# A helical minibinder against the PARK2 co-regulated protein

A phenylalanine on one helix of the PARK2 co-regulated protein lay at the center of the site studied here, with side chains from two helices of an 89-residue minibinder gathered around it. All structures and binding outcomes described below were computed, and none was measured in an experiment.

Target sequence: MVEIEKLDYHHYLPLFFDGLCDTTHPYDFFARQGIHDMLEHGGMKILPVIPQLIIPIKNALNTRNKQIICTTLKVLQHLVVSADMVGEALVPYYRQILPVLNIFKNVNVNTGDGIDYSQQKRENIGDLIQETLEIFELYGGEDAFINIKYMIPTYESCIYN

Starting binder sequence: SIEERREELLEKLRELKRFFERFLRKNRGKLEEEQAEEIEEYIEEIDELIERLEEEGDSDEELEIYIVVLQLMEKDKKVLREIEERRRR

Here is the predicted structure of the unmutated complex.
């Protein structure tokens, strides 16, 4: 009955992350739910897998598809808080995953529909990027800010301002 | 709620079943017989998942369902690549 806790995270977590690029209904639903459930229940199994997640994350962000990027940013926020030291473990990988976000950092556009008059900050890609970087800073340790700033020069610290 | 999540998962599995049924109909002429049989097996696997979820509804089975669906998704993408490769020859 504790099948999740015995699951091979090194095999399955990267496979689910590969699904971030898939927008095919209903595959997109299953990929997101699988990621969510593994991050909620993974505990200490998550940290060792981080190096294997970098390529799937990089591929998703480099699609430059706003919807895929927004989904991936929400997954990253969850990943960082899912287990101890995950935020710190991501710092060496910022150079692979952050640079593409410069394209969208100052864009204030709702994602996922062609006509949307809503001005919800949480749904704008620029606001989501800022929120994600703040979480990276909060959980990434003492080297986080300087490494974020190097990759995204317009980022302003939520801690040191 | 548990009941709402279970019903949503059932709905999504039925959508996936219909996806493969349409896939089979639309690609019948492009599929080798073994590939067509393989897609039919995916549909049977989905039916088994639906039946188990309707009868048991255990949260531990949800992750198993996601794993099975992930595997079917990867197999389906392989079939699509093989169809495309044959077109380009």
């Amino acid at each position: 009955m504790v099948e999740i806790e015995k699951l091979d995270y090194h095999h399955y977590l990267p496979l689910f992350f590969d699904g971030l690029c898939d927008t095919t209904h209903p595959y997109d639903f299953f990929a997101r739910q699988g990621i969510h459930d593994m991050l909620e229940h993974g505990g200490m199994k998550i940290l060792p897998v981080i190096p294997q997640l970098i390529i799937p994350i990089k591929n998703a962000l480099n699609t430059r598809n706003k919807q895929i990027i927004c989904t991936t940013l929400k997954v990253l926020q969850h990943l960082v808080v899912s287990a101890d030291m995950v935020g710190e473990a991501l710092v060496p990988y910022y150079r692979q995953i952050l640079p593409v976000l410069n394209i969208f950092k100052n864009v204030n556009v709702n994602t996922g529909d062609g006509i949307d008059y809503s001005q919800q900050k949480r749904e704008n890609i620029g606001d989501l990027i800022q929120e994600t970087l703040e979480i990276f800073e909060l959980y990434g340790g003492e080297d986080a800010f300087i490494n974020i700033k190097y990759m995204i020069p317009t980022y302003e610290s939520c801690i040191y301002n | 709620s548990i009941e709402e999540r279970r019903e949503e998962l059932l709905e999504k599995l039925r959508e996936l079943k219909r996806f493969f049924e349409r896939f089979l109909r639309k690609n019948r002429g492009k599929l080798e017989e073994e590939q067509a049989e393989e897609i039919e097996e995916y549909i049977e696997e989905i039916d088994e998942l639906i039946e188990r979820l309707e009868e048991e509804g255990d949260s531990d089975e949800e992750l198993e369902i996601y794993i099975v669906v992930l595997q079917l998704m990867e197999k389906d993408k392989k079939v699509l690549r093989e169809i495309e490769e044959r077109r380009r020859r």

That phenylalanine was target F30. In the starting model, binder helix 1 ran past it, touching target F29 and the stretch from T24 to Y27. Binder helix 3 met its other side and also covered a largely hydrophobic patch formed by target L7, Y12, L15 and F16. At the margins, binder R5 formed a salt bridge with target D37, and binder K77 formed one with target D22. Each variant was made from the best design so far and compared with it.

## Helix 1 and the surface from T24 to F30

The first substitution was L9A, at a binder leucine that rested against target F30. With L9A, predicted binding weakened sharply. The variant could not be placed reliably on the target. Alanine lacks the branched end of leucine, so it probably no longer fitted the space beside the aromatic ring, although it may also have loosened the binder's own packing. The substitution was discarded.

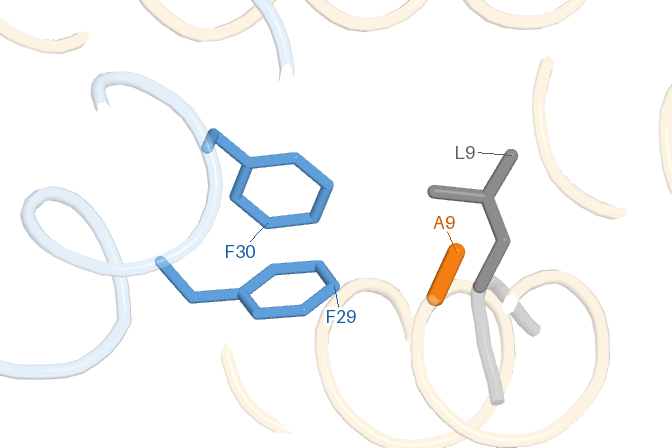
L9A beside target F29 and F30, with the old side chain in gray, the new one in orange and target residues in blue. The close-ups each come from a single predicted structure, whose polar contacts are dashed; some don't hold up in repeat predictions, and the text doesn't count them.

The next variant was E15D/F19L. Binder E15 lay against target H25 and hydrogen-bonded to it, while binder F19 touched target T24 and Y27. Introducing E15D/F19L brought a predicted improvement in binding. D15 kept the hydrogen bond and added contact with target P26, whereas L19 only grazed the target from T24 to Y27. The shorter side chains may have let helix 1 settle more comfortably against this stretch, but neither could be credited separately. Both were carried forward.

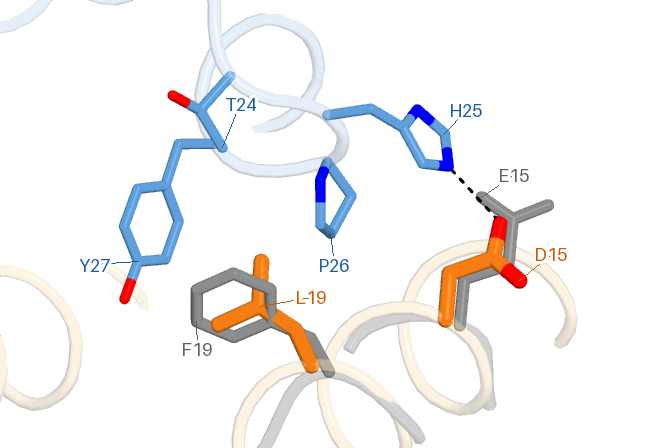
E15D/F19L alongside target T24, H25, P26 and Y27.

L16K/Y66F altered both helices. Binder L16 sat among target P26, Y27 and F30, and binder Y66 covered target F16, F30, Q33 and G34. When this pair was evaluated, the result was predicted to be a much looser binder than the best design so far. No dependable bound arrangement emerged. Lysine was the likelier cause, since burying a charge among nonpolar rings is costly, but the loss of the tyrosine hydroxyl was not tested alone. The pair was dropped.

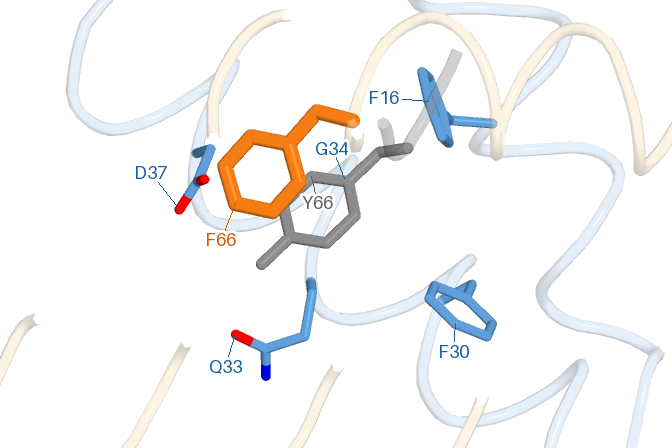
Y66F, overlaid on the earlier design's pose, with target F16, F30, Q33, G34 and D37.

In K12D/Q71M, the binder's K12 had stretched across target H25, F29 and F30, while its Q71 had only brushed target Y12. On the computed evidence, K12D/Q71M was a large loss for binding. The model gave no trustworthy placement, and the variant was set aside. Lysine can lay its hydrocarbon stem against aromatic rings while keeping its charge in water. Aspartate is too short to do this and has the opposite charge, which could explain the loss, though Q71M may have contributed.

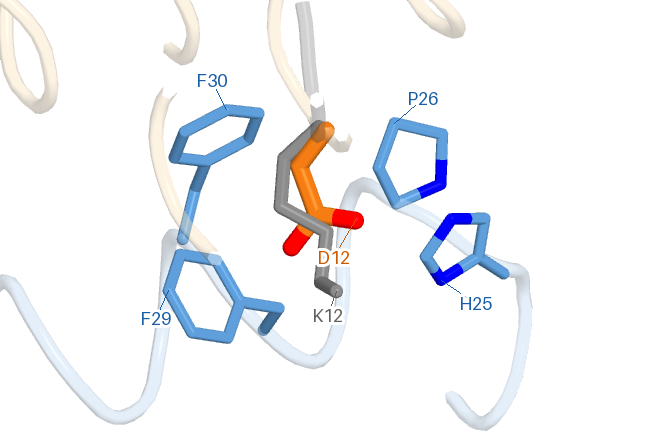
K12D near target H25, P26, F29 and F30.

L9F/E64P returned to the binder leucine beside target F30 and also replaced binder E64, which touched target M1 and V2. In terms of predicted binding, L9F/E64P made the binder far inferior to the best design so far. Its position on the target was left uncertain. Proline cannot donate a backbone hydrogen bond and could have distorted helix 3, while phenylalanine could have crowded a space suited to leucine. Either might account for the result, and neither was kept.

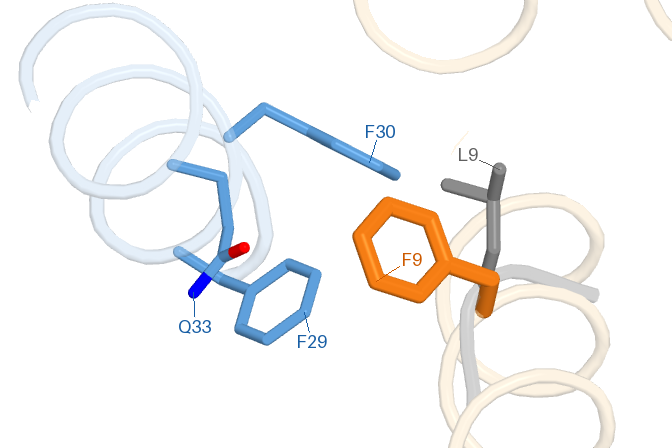
L9F next to target F29, F30 and Q33.

## Contacts at Y12, Y27 and F29

I67Q/D76T changed two positions on binder helix 3. I67 nestled among target L7, Y12 and F16, and D76 hydrogen-bonded to target Y27. Against the target, the I67Q/D76T form was predicted to perform far worse than the best design so far. Q67 still touched L7 and Y12 but lost F16, and T76 made only glancing contact with Y27. A new hydrogen bond from binder Q71 to target Y12 evidently did not compensate. A polar amide in a hydrophobic patch and the missing bond to Y27 were both plausible costs. The variant was not retained.

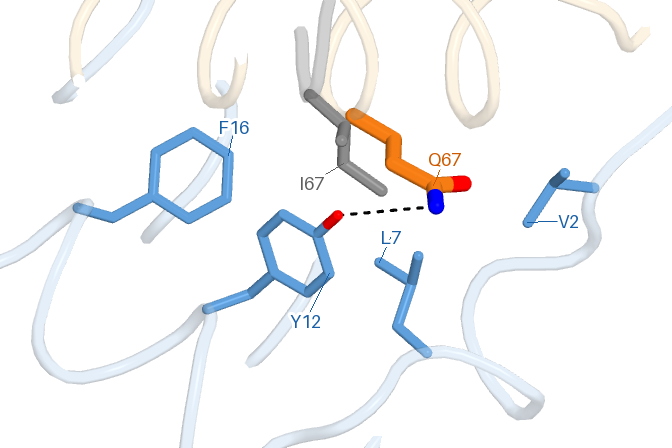
I67Q among target V2, L7, Y12 and F16.

K12L/E64R replaced the binder lysine lying over target H25, F29 and F30, together with the glutamate beside target M1 and V2. With K12L/E64R, predicted binding fell steeply. No convincing complex was obtained, and the pair was rejected. Leucine might seem suited to an aromatic surface, but it lacks the reach, flexibility and positive charge of lysine, as did the earlier aspartate. This suggested a need for more than hydrophobicity at position 12, although the charge reversal at position 64 could also have been responsible.

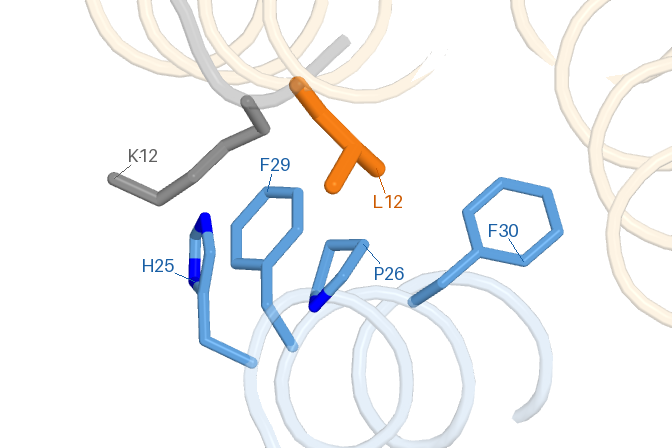
K12L with target H25, P26, F29 and F30.

The following variant was E8I/M73N. Binder E8 leaned on target F29, and binder M73 on target Y27. Introducing E8I/M73N produced a large decline in predicted binding. The binder's placement again became unreliable. Asparagine offered a short polar group where methionine had supplied a nonpolar surface, and the β-branched isoleucine may have fitted less well than the flexible glutamate. Their effects could not be separated, and both were discarded.

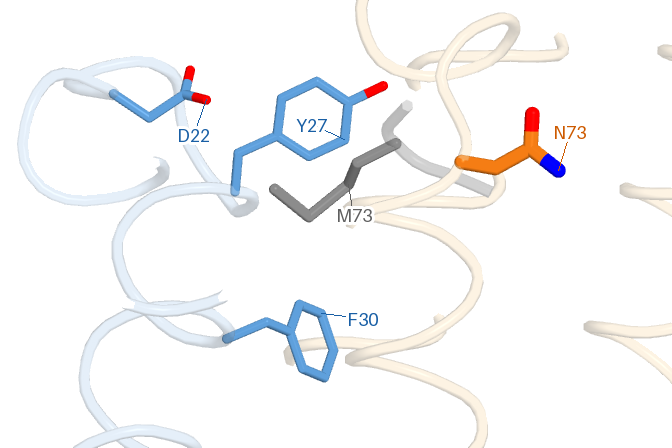
M73N, superimposed on the earlier design's pose, near target D22, Y27 and F30.

## Helix 3 across F16 and F30

Y66L was a single substitution of the binder tyrosine that covered target F16, F30, Q33 and G34. On evaluation, the resulting design was predicted to be a much tighter binder than the best design so far. L66 touched target F30, Q33 and D37, giving up F16 and G34. Elsewhere, binder L19 settled against target Y27, and binder M73 reached target F30. These gains suggested that the bulky ring had hindered a close fit, a problem that the earlier phenylalanine would not have relieved. Y66L was carried forward alongside E15D/F19L.

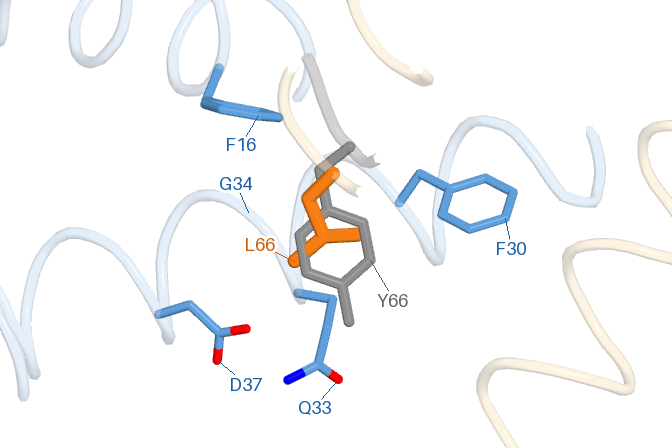
Y66L facing target F16, F30, Q33, G34 and D37.

In I67A/M73I, the residues replaced were the binder isoleucine among target L7, Y12 and F16 and the methionine now touching target Y27 and F30. As modelled, I67A/M73I was a major loss for binding. The binder shifted on the target, A67 made no lasting contact, and I73 kept only F30. Binder D15 also stopped resting against target H25, and binder L63 left target L7. Removing most of the side chain at 67 may have released an anchor for helix 3, though this variant alone could not establish that. It was dropped.

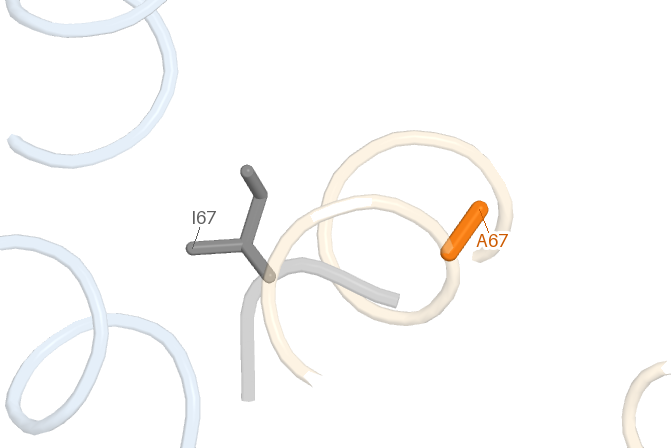
I67A, with the old binder laid onto the new pose and no target residue near enough to be drawn.

D60E/I67A paired the same alanine with a longer acid at binder position 60, where aspartate had touched target I4. In terms of expected binding, D60E/I67A left the binder far inferior to the best design so far. There was no reliable bound model to inspect. The recurrence of I67A strengthened the suspicion that the hydrophobic patch needed filling, without clearing D60E. Neither substitution was kept.

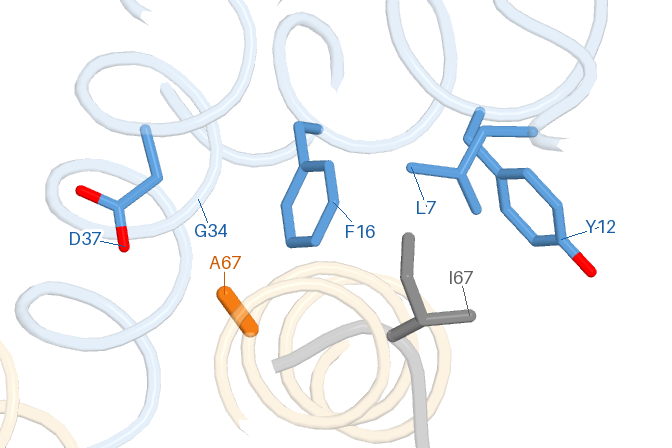
I67A, overlaid on the earlier design's pose, with target L7, Y12, F16, G34 and D37.

I67A/D76A combined the truncation of binder I67 with removal of the aspartate that hydrogen-bonded to target Y27. Against the target, this form was predicted to perform worse than the best design so far. A67 retained Y12 but lost target L7 and F16, and A76 scarcely reached Y27. Every pairing with I67A had now been unfavorable, consistent with a need for nonpolar bulk there. The contacts did not explain why this pairing cost less than the others. It too was discarded.

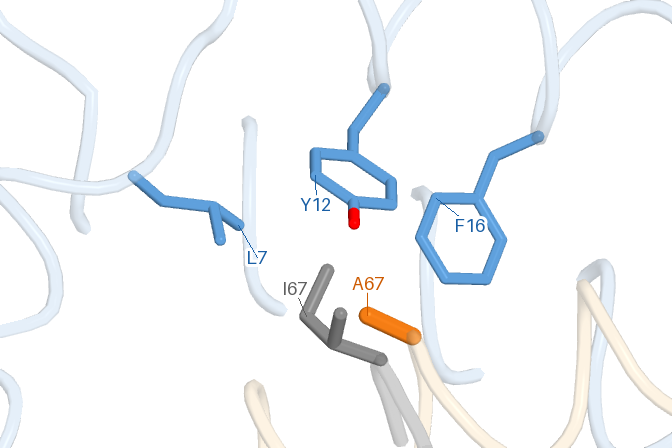
I67A opposite target L7, Y12 and F16.

L70G/M73I changed binder L70, which rested on target L15 and F16, and binder M73, which touched target Y27 and F30. With L70G/M73I, predicted binding improved. G70 only skimmed L15 and F16, while I73 held both Y27 and F30. Binder Q71 came to rest against target Y12 and binder E74 against target L15, although binder L63 lost target L7. Glycine usually destabilizes a helix, but here the missing side chain may have allowed its neighbors to approach the target. Neither substitution was isolated, so the gain belonged to the pair, and both were carried forward. The result also pointed toward I67A as the difficulty in I67A/M73I.

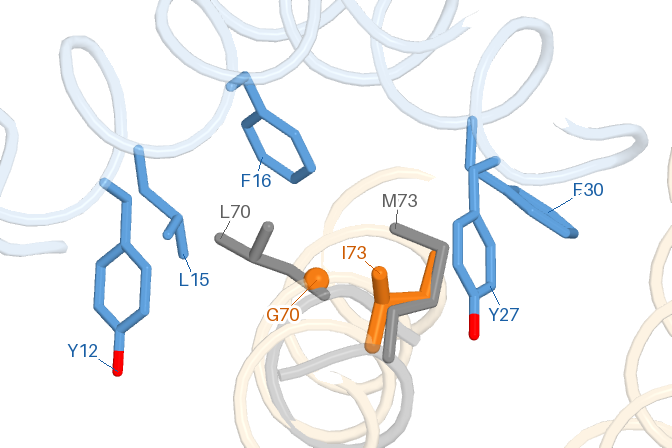
L70G/M73I across target Y12, L15, F16, Y27 and F30.

## Helix 1 at H25 and P26

L13K/D15G replaced binder L13, which touched target F30, and binder D15, which lay against target H25 and P26 and hydrogen-bonded to the histidine. Introducing L13K/D15G gave a steep decline in predicted binding. The variant had no well-defined position on the target and was rejected. Lysine put a charge where leucine had met the central ring, while glycine removed the hydrogen-bonding side chain and probably made helix 1 more flexible. Either could have caused the loss.

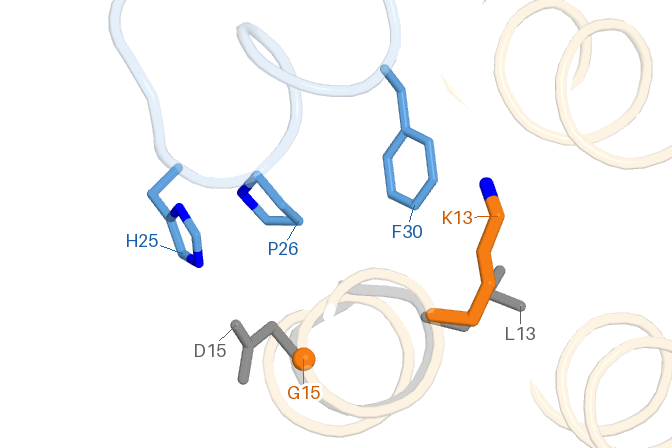
L13K/D15G, superimposed on the earlier design's pose, beside target H25, P26 and F30.

L16V/D76M changed two binder residues that met target Y27. L16 also touched target P26 and F30, and D76 supplied a hydrogen bond to the tyrosine. This variant was computed to be a looser binder than the best design so far. V16 kept P26 and F30 but lost Y27, M76 only brushed Y27, and binder F20 lost contact with it as well. The decline probably reflected this weakened hold on the tyrosine, though it could not be divided between the substitutions. Neither was retained.

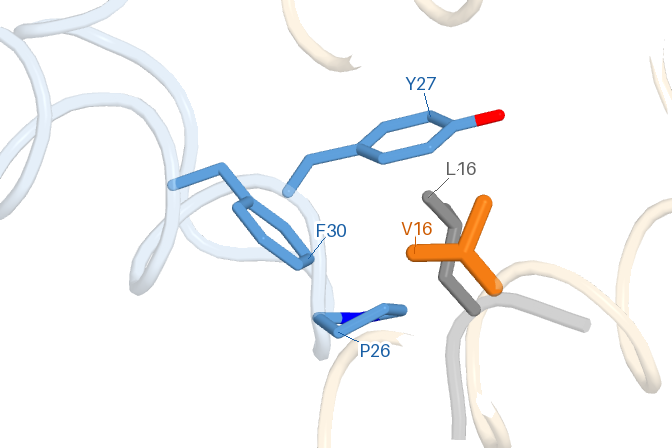
L16V with target P26, Y27 and F30.

## From H41 and D37 to the L7 patch

S59D altered a binder serine that only just reached target H41. By prediction, S59D made essentially no difference to binding. D59 made similarly faint contact with the histidine, so the position was probably too peripheral for the added charge to matter. Serine was kept.

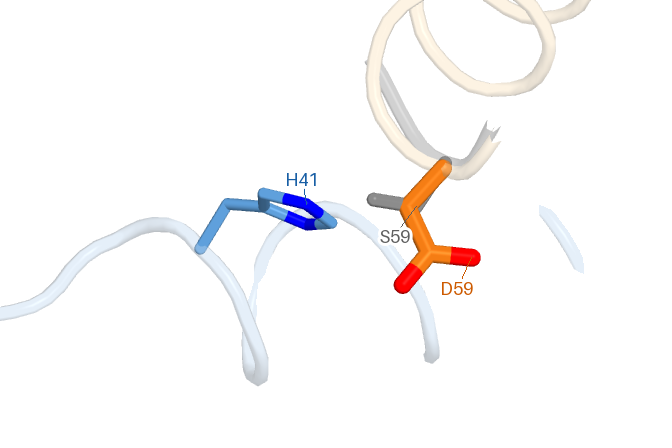
S59D near target H41.

I67L exchanged the binder isoleucine among target L7, Y12 and F16 for its isomer. In terms of predicted binding, I67L left the binder about on par with the best design so far. L67 kept Y12 and F16 and traded L7 for target M38. Binder L9 lost a contact it had acquired with target F29, while binder E62 moved away from the like charge of target D37. These changes may have offset one another, and the patch appeared to accept either branched hydrophobic side chain. Isoleucine remained in the design.

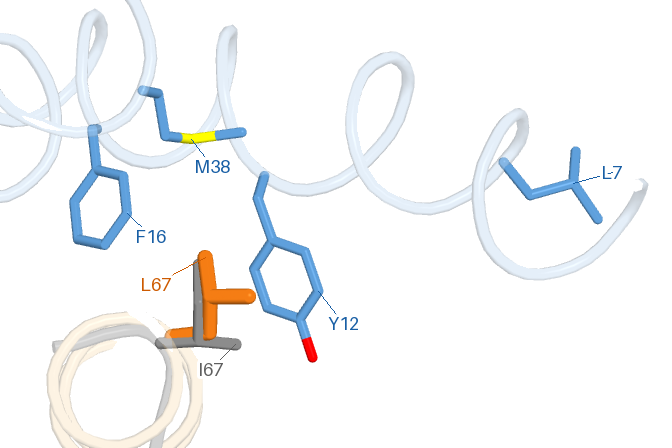
I67L among target L7, Y12, F16 and M38.

R5T/I67R changed the same isoleucine along with binder R5, which hydrogen-bonded to target Q33 and formed a salt bridge with target D37. Against the target, the R5T/I67R form was predicted to perform much worse than the best design so far. T5 made no persistent contact, R67 touched target L7 and Y12 but not F16, and binder L9 lost target F29. The missing salt bridge and the charge introduced into the hydrophobic patch were both likely penalties. The pair was discarded.

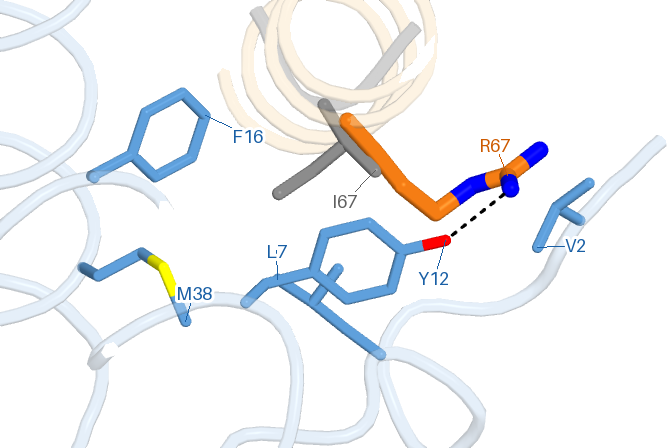
R5T/I67R, showing position 67 with target V2, L7, Y12, F16 and M38.

## The interface as a whole

The best design overall carried E15D/F19L/Y66L/L70G/M73I. It was predicted to bind far better than the starting design, and its interface was modelled with confidence.

Final binder sequence: SIEERREELLEKLRDLKRLFERFLRKNRGKLEEEQAEEIEEYIEEIDELIERLEEEGDSDEELEILIVVGQLIEKDKKVLREIEERRRR

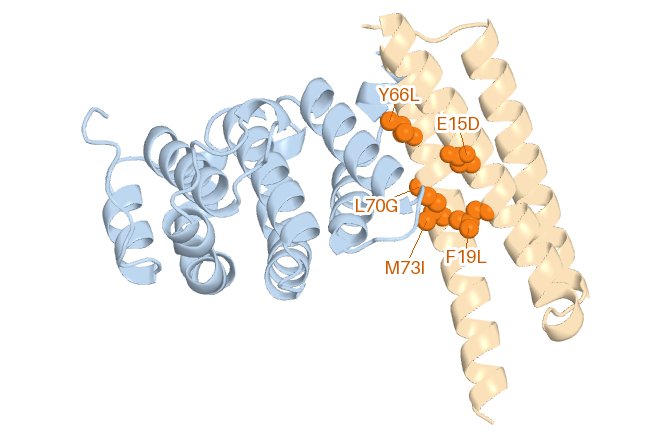
The final complex, with the target in pale blue, the binder in pale orange and the side chains that differ from the start as orange spheres.

The predictions favored an aliphatic surface around target F29, F30 and Y27, supplied by binder L9, L13, L16, L19, L66, V69 and I73. The clearest single-substitution evidence favored leucine over alanine at position 9 and leucine over tyrosine at 66. Binder position 67 appeared to need isoleucine or leucine against target Y12 and F16. Glycine at 70 was favored in combination with isoleucine at 73, suggesting that close approach could matter more than side-chain bulk.

Around this core, the predictions favored retaining binder R5 against target Q33 and D37, the long K12 across target H25, F29 and F30, D15 at target H25, and D76 at target Y27, although the evidence for each came from paired substitutions. The salt bridge from binder K77 to target D22 persisted but was never tested, and position 59 accepted serine or aspartate. The changes to avoid, on these predictions, were charges at binder positions 13 and 16, small, polar or charged residues at 67, shortening of L9 or L16, and proline within helix 3.